The surface covered by this nanobody lay across two helices and an adjoining loop of a bacterial MIP18 family-like domain-containing protein. It combined acidic side chains with a small nonpolar patch.

Target sequence: MVNEEIVREALKDVYDPEIGINIIDLGLVYNVEVKENKVDIEMTLTSMGCPVGPILIQQIEEVIGSLPGVEEVNVQLVWTPPWNPSMMSEDAKLELGFA

Starting nanobody: QVQLQESGGGLVQPGGSLRLSCAASGFTFSDRVMYWVRQAPEKGLEWVSTIHPSGRLIYYKDSVKGRFTVSRDNAKNTLYLQMNSLKPEDAAQYYCAKRLDYGSGSPIYNLGLLYRGQGTQVTVSS

The two are predicted to dock like this:
């Protein structure tokens, strides 16, 4: 059955194309909610003017929409709290030199 | 233009093995969820397997689980299906496929939304 953990694991296949790190490790995914067959994702971008937002949303929709039992995927971009580097995983911080 | 070209089918005895390949072009293969589907004579199209872009998440139809292995080589834009312990009921035209839409509200069993190649025939002698 689809659940938040499966969704987050799938989202590790979606990469920010400029940074080259997946959106989970970048800390871009603020919330994942799974209700039966519907997945709601609340996320941000590293900057408000990022031109890759539409591409990332399309990739998320495909990856999550292909999970067994998922019939609806909603992705909502939010800007509060603003993203900052402390939101990255320890591995991502090390890769980018923030450690 | 998107192209998917399957190969590796053939005639095999029950219990035998085949390895199917699918050469992909015309899209960014490494970003896409890929599928194997099949169609037996007088039957509808049937989902077989799903593999996510990194190859980390893989799903199989229950009847093939443990016997079939899907894999991908993103550097070569190639999808594979290793079929072991083949049974007569596995005989079908096998297709490599991807979605043409971006998937929202479109579960994997909605096979009408898939773009597929011409297929490769798998025949299992009884």

Residues are numbered sequentially along each chain, not by an antibody scheme. At the start, CDR1 lay against target Q59, E62, V63 and S66, CDR2 reached from the helix bearing E9 and D13 across to L67 and P68, and CDR3 touched Q58, E61 and V73. Every structure and every effect on binding was computed, and none was measured. Each round made one replacement in the best design so far and was judged against that design.

Round 1 made Y35N in CDR1, where the tyrosine only grazed target S66. The modelled interface held level, and the replacement was not kept. Asparagine found no lasting partner, while binder H52 lost its hydrogen bond to S66 and L57 its contact with target E9. The ring apparently contributed little here.

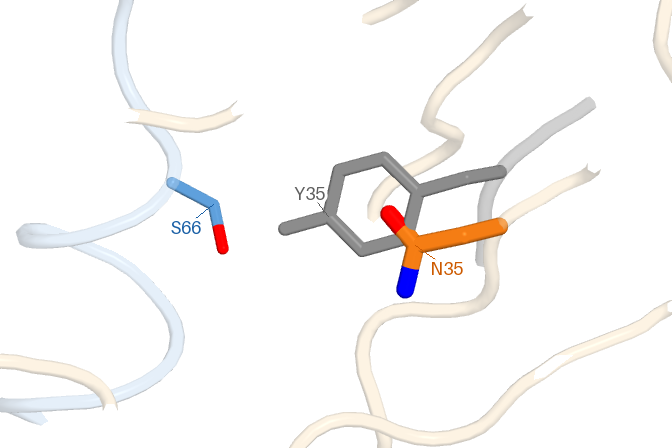
Y35N beside target S66, with the old side chain in gray, the new one in orange and target residues in blue. In every panel, a dashed line is a polar contact in that particular model; only those that persist from model to model count as bonds in the text.

Round 2 tried Y35W at the same position on the fringe of target S66. The modelled interface deteriorated sharply, and the nanobody could no longer be placed reliably. Since the smaller asparagine had been tolerated, the bulky indole probably needed more room than was available.

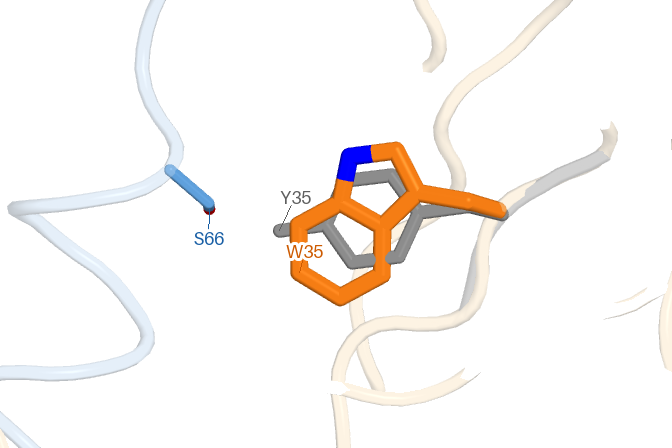
Y35W near target S66, superimposed on the earlier pose.

In round 3, P53D replaced a CDR2 proline that rested on target D13 and V63. A large deterioration of the modelled interface followed, with no trustworthy pose to inspect. A carboxylate here would probably be repelled by D13 and make a poor neighbour for nonpolar V63.

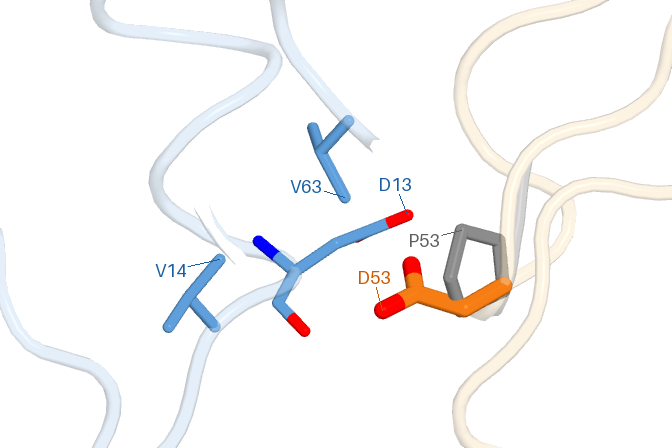
P53D laid onto the earlier pose, with target D13, V14 and V63.

Round 4 introduced Y102P in CDR3, where the tyrosine lay against target Q58. The modelled interface deteriorated severely, leaving the binding mode uncertain. Proline restricts the backbone and lacks an amide hydrogen, so it may have distorted the loop as well as removing the ring.

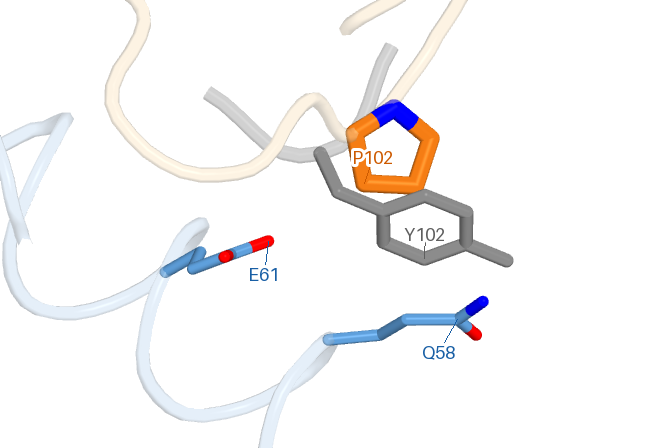
Y102P overlaid on the earlier pose, beside target Q58 and E61.

Round 5 made H52F in CDR2. The histidine had packed against target V63 and L67 and hydrogen-bonded to S66. The modelled interface improved greatly, and this variant became the best design so far. Phenylalanine touched target A10, V63, S66 and L67, bridging the helices. Binder Y35 gained a hydrogen bond to S66 and V33 a backbone hydrogen bond to target E62, while R56 lost its bond to the backbone of target E9. A larger, nonpolar ring probably suited this mostly hydrophobic patch better than imidazole, whose nitrogens are costly to take out of water.

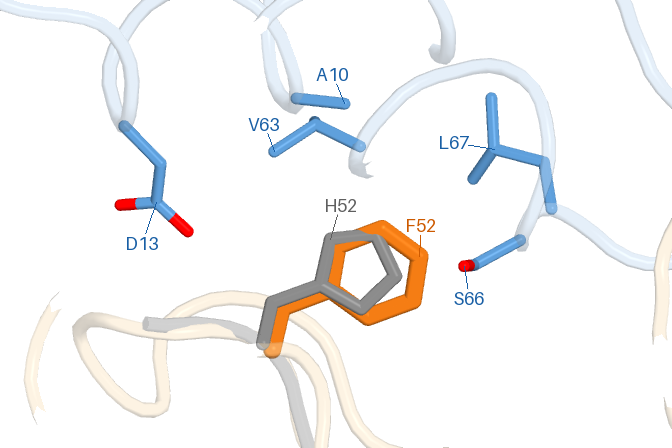
H52F among target A10, D13, V63, S66 and L67.

With F52 carried forward, round 6 tested Y59I at a CDR2 tyrosine covering target L67 and P68. The modelled interface deteriorated. Isoleucine reached only P68, and binder L57 lost contact with target E9, although R56 regained its bond to the E9 backbone. The shorter, branched side chain probably could not cover the loop as a flat ring did.

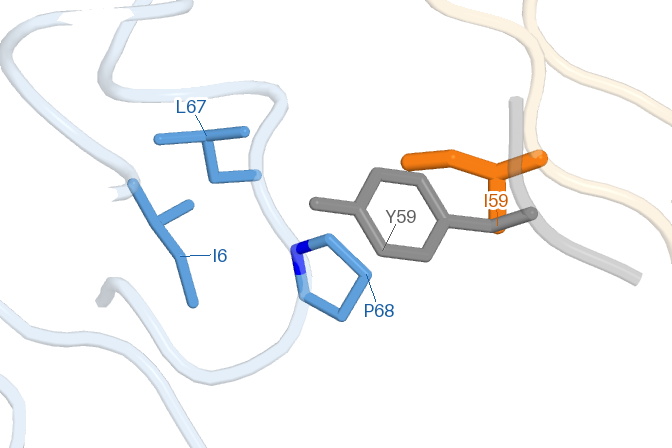
Y59I with target I6, L67 and P68.

Round 7 brought S104A to CDR3, where the serine now lay against target E72 and V73. There was no appreciable change in the modelled interface, so serine stayed. Alanine touched only E72, suggesting that neither the hydroxyl nor the V73 contact mattered much.

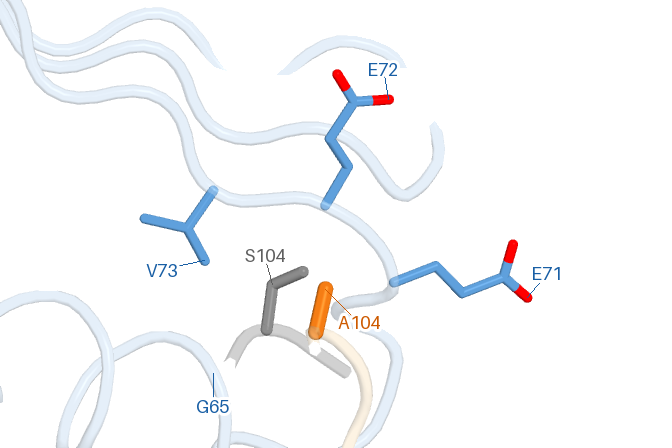
S104A near target G65, E71, E72 and V73.

In round 8, G105Y replaced the neighbouring glycine, which brushed target G65, V70 and E71. The modelled interface remained comparable, and glycine was retained. Tyrosine leaned on E71, binder R99 met target E62, and the backbone of binder S104 bonded to that of target E72. Why these added contacts brought no benefit was unclear.

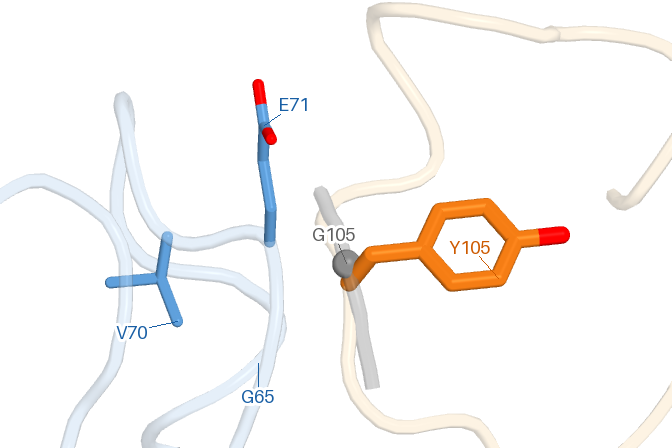
G105Y beside target G65, V70 and E71.

Round 9 made Y35L, at a tyrosine that had hydrogen-bonded to target S66 since the arrival of F52. The modelled interface neither improved nor deteriorated, and Y35 stayed. Leucine made no persistent contact, so the hydrogen bond appeared dispensable. Such bonds often yield little because water can satisfy the same groups.

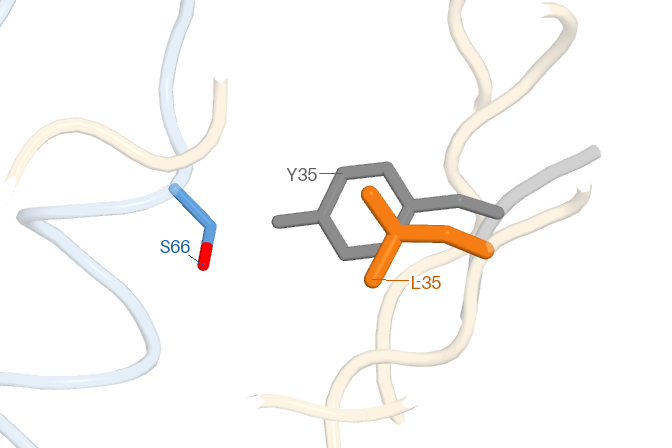
Y35L next to target S66.

Round 10 tested S106T in CDR3. The serine touched target S66, and its backbone hydrogen-bonded to the backbones of G65 and V70. The modelled interface came out about the same, and the replacement was set aside. Threonine nevertheless had no stable contact, and binder Y109 lost its bond to the backbone of target G69. New packing of binder R99 on target E62 may have compensated, but the contacts did not fully explain the result.

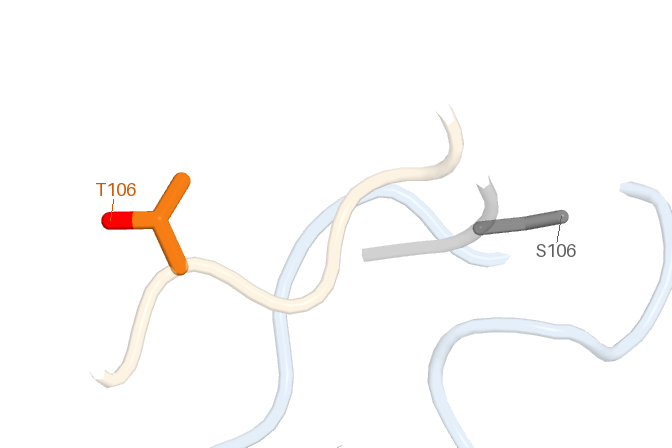
S106T, with the earlier binder laid onto the new pose and no target residue near enough to draw.

Y102H, in round 11, replaced the CDR3 ring that now rested on target Q58 and E62. This left the modelled interface essentially unchanged, and tyrosine was kept. Histidine held only Q58, and binder S106 lost its backbone bonds to target G65 and V70. Set beside Y102P, the result suggested that a smaller ring was acceptable where a backbone constraint was not.

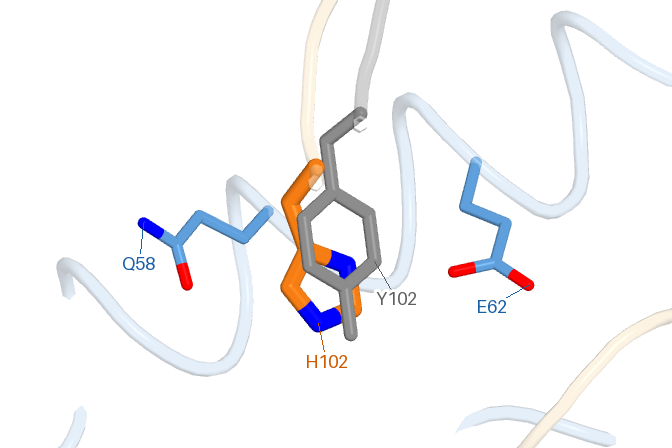
Y102H with target Q58 and E62.

Round 12 tried S104F at the serine adjoining target E72 and V73. The modelled interface held steady, and the replacement was not adopted. Phenylalanine touched the same residues. With serine, alanine and phenylalanine faring alike, this position probably lay at a permissive edge of the site.

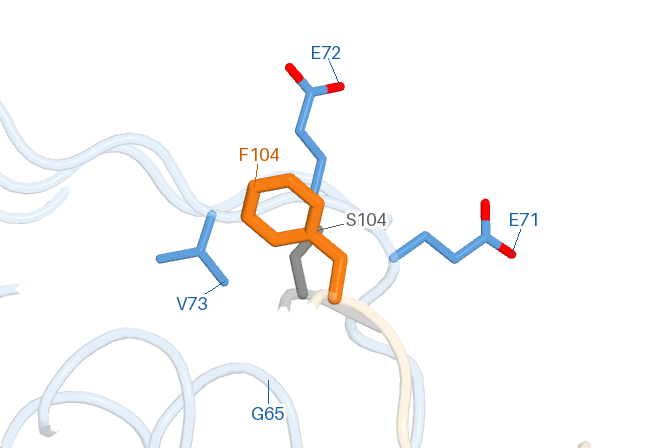
S104F alongside target G65, E71, E72 and V73.

Round 13 made S106N, replacing the serine that touched target S66 and bonded through its backbone to G65 and V70. The modelled interface improved, and N106 joined F52 in the best design so far. Asparagine hydrogen-bonded to the backbones of target G65, L67 and V70 and packed against G65 and S66. Its amide, both donor and acceptor, probably had the reach to satisfy backbone groups exposed where the helix turned into the loop.

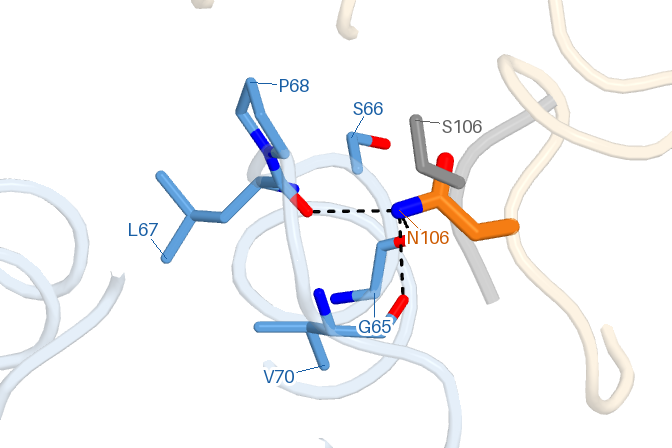
S106N among target G65, S66, L67, P68 and V70.

In round 14, I58T changed a CDR2 residue with no sustained target contact. The modelled interface was much as before, and isoleucine stayed. Threonine also made no lasting contact, which probably explained the indifference, although binder R56 recovered its bond to the backbone of target E9.

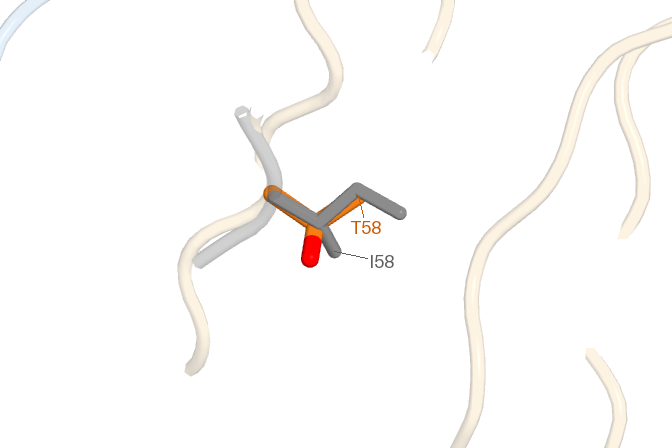
I58T, with no target residue close enough to show.

Round 15 tested N106Q at the asparagine bonded to the backbones of target G65, L67 and V70. The modelled interface deteriorated. Glutamine kept no steady hold on the target, binder I108 left target P68, and Y109 lost its bond to target G69. The amide was the same, so the extra methylene probably carried it beyond its partners and unsettled the adjacent stretch of CDR3.

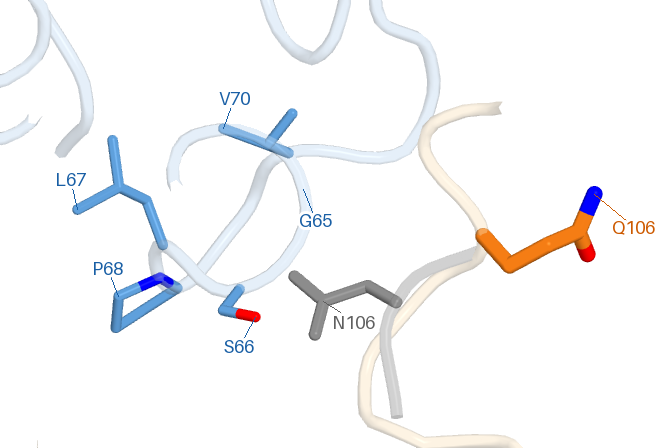
N106Q with target G65, S66, L67, P68 and V70.

Round 16 introduced S54D in CDR2, where serine hydrogen-bonded to target D13 through both side chain and backbone. The modelled interface deteriorated drastically, and no dependable pose emerged. Aspartate probably removed a donor and set one negative charge against another, echoing P53D next door.

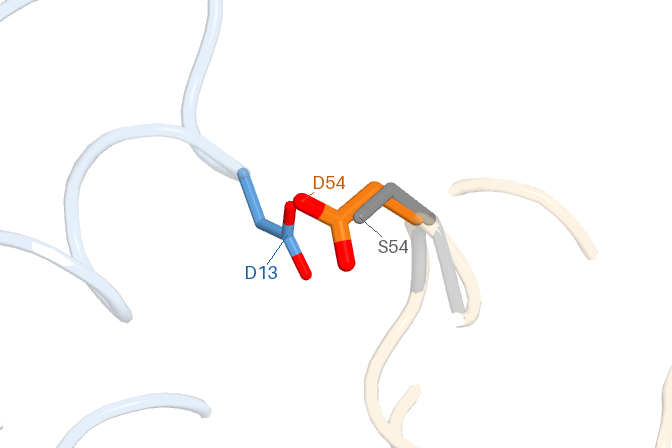
S54D superimposed on the earlier pose, beside target D13.

Round 17 made Y35D at the tyrosine bonded to target S66. Here the modelled interface deteriorated. Aspartate had no stable partner, binder N106 lost its packing on target G65 and its bond to V70, and I108 left target P68. Hydrogen bonds did appear from binder D31 to target Q59 and from binder R99 to S66. Because neutral asparagine and leucine had been tolerated in earlier designs, the likely cost was negative charge near an acidic surface.

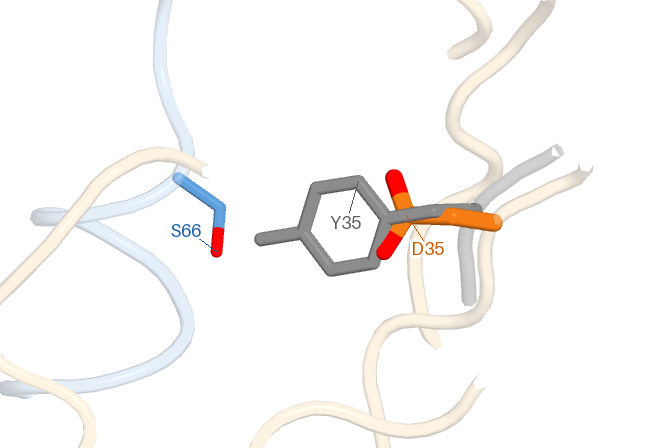
Y35D near target S66.

In round 18, R32H replaced a CDR1 arginine that packed against target E62 and formed a salt bridge with it. The modelled interface showed little change, and arginine was retained. Histidine still lay against E62 and hydrogen-bonded to it, suggesting that a donor could serve here without a full positive charge.

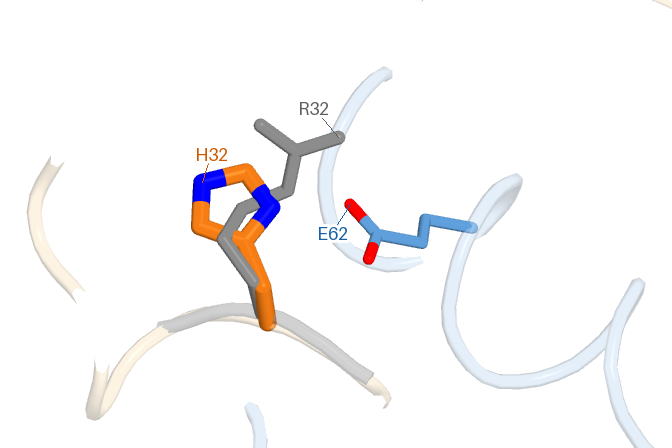
R32H beside target E62.

Round 19 tried R56L in CDR2. The arginine had stretched along target E9, K12 and D13, forming a salt bridge with D13. The modelled interface deteriorated, so R56 stayed. Leucine made no lasting contact, and binder F52 lost touch with target A10, although D31 gained a hydrogen bond to target Q59. Leucine probably lacked both the length and the charge that suited this acidic helix.

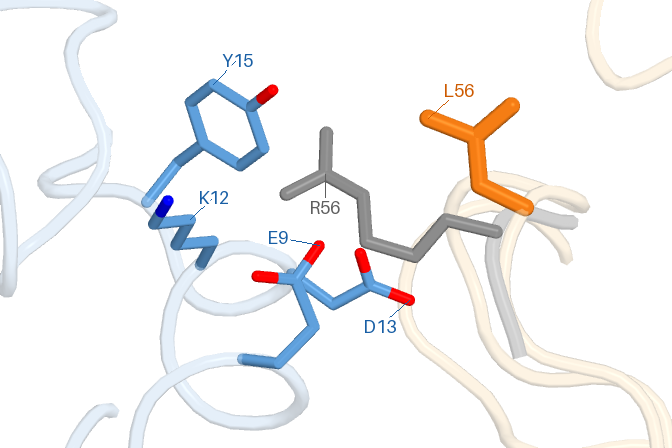
R56L with target E9, K12, D13 and Y15.

The best design overall was H52F+S106N, whose modelled interface was confidently predicted and greatly improved over the start.

Final nanobody: QVQLQESGGGLVQPGGSLRLSCAASGFTFSDRVMYWVRQAPEKGLEWVSTIFPSGRLIYYKDSVKGRFTVSRDNAKNTLYLQMNSLKPEDAAQYYCAKRLDYGSGNPIYNLGLLYRGQGTQVTVSS

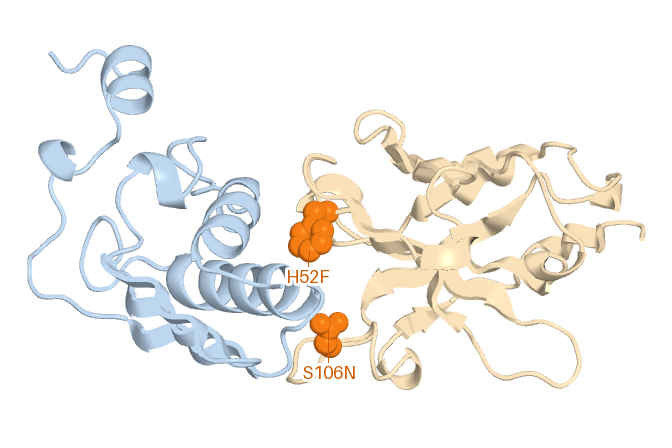
The whole complex, with the target in pale blue, the nanobody in pale orange and the side chains of F52 and N106 as orange spheres.

Against this target, the predictions favored a nonpolar aromatic ring at binder position 52, over target A10, V63 and L67, and tyrosine at 59 to cover L67 and P68. At 106 they favored asparagine, sized to bond with the backbone around the end of the helix. Target D13 was best served by binder P53, the hydrogen-bond donor S54 and the long, positive R56, while target E62 accepted either arginine or histidine at binder position 32. Binder positions 58, 104 and 105 tolerated what was tried without gaining from it. The predictions argued against aspartate at 35, 53 or 54, tryptophan at 35, proline at 102, glutamine at 106, and shorter aliphatic side chains at 56 or 59.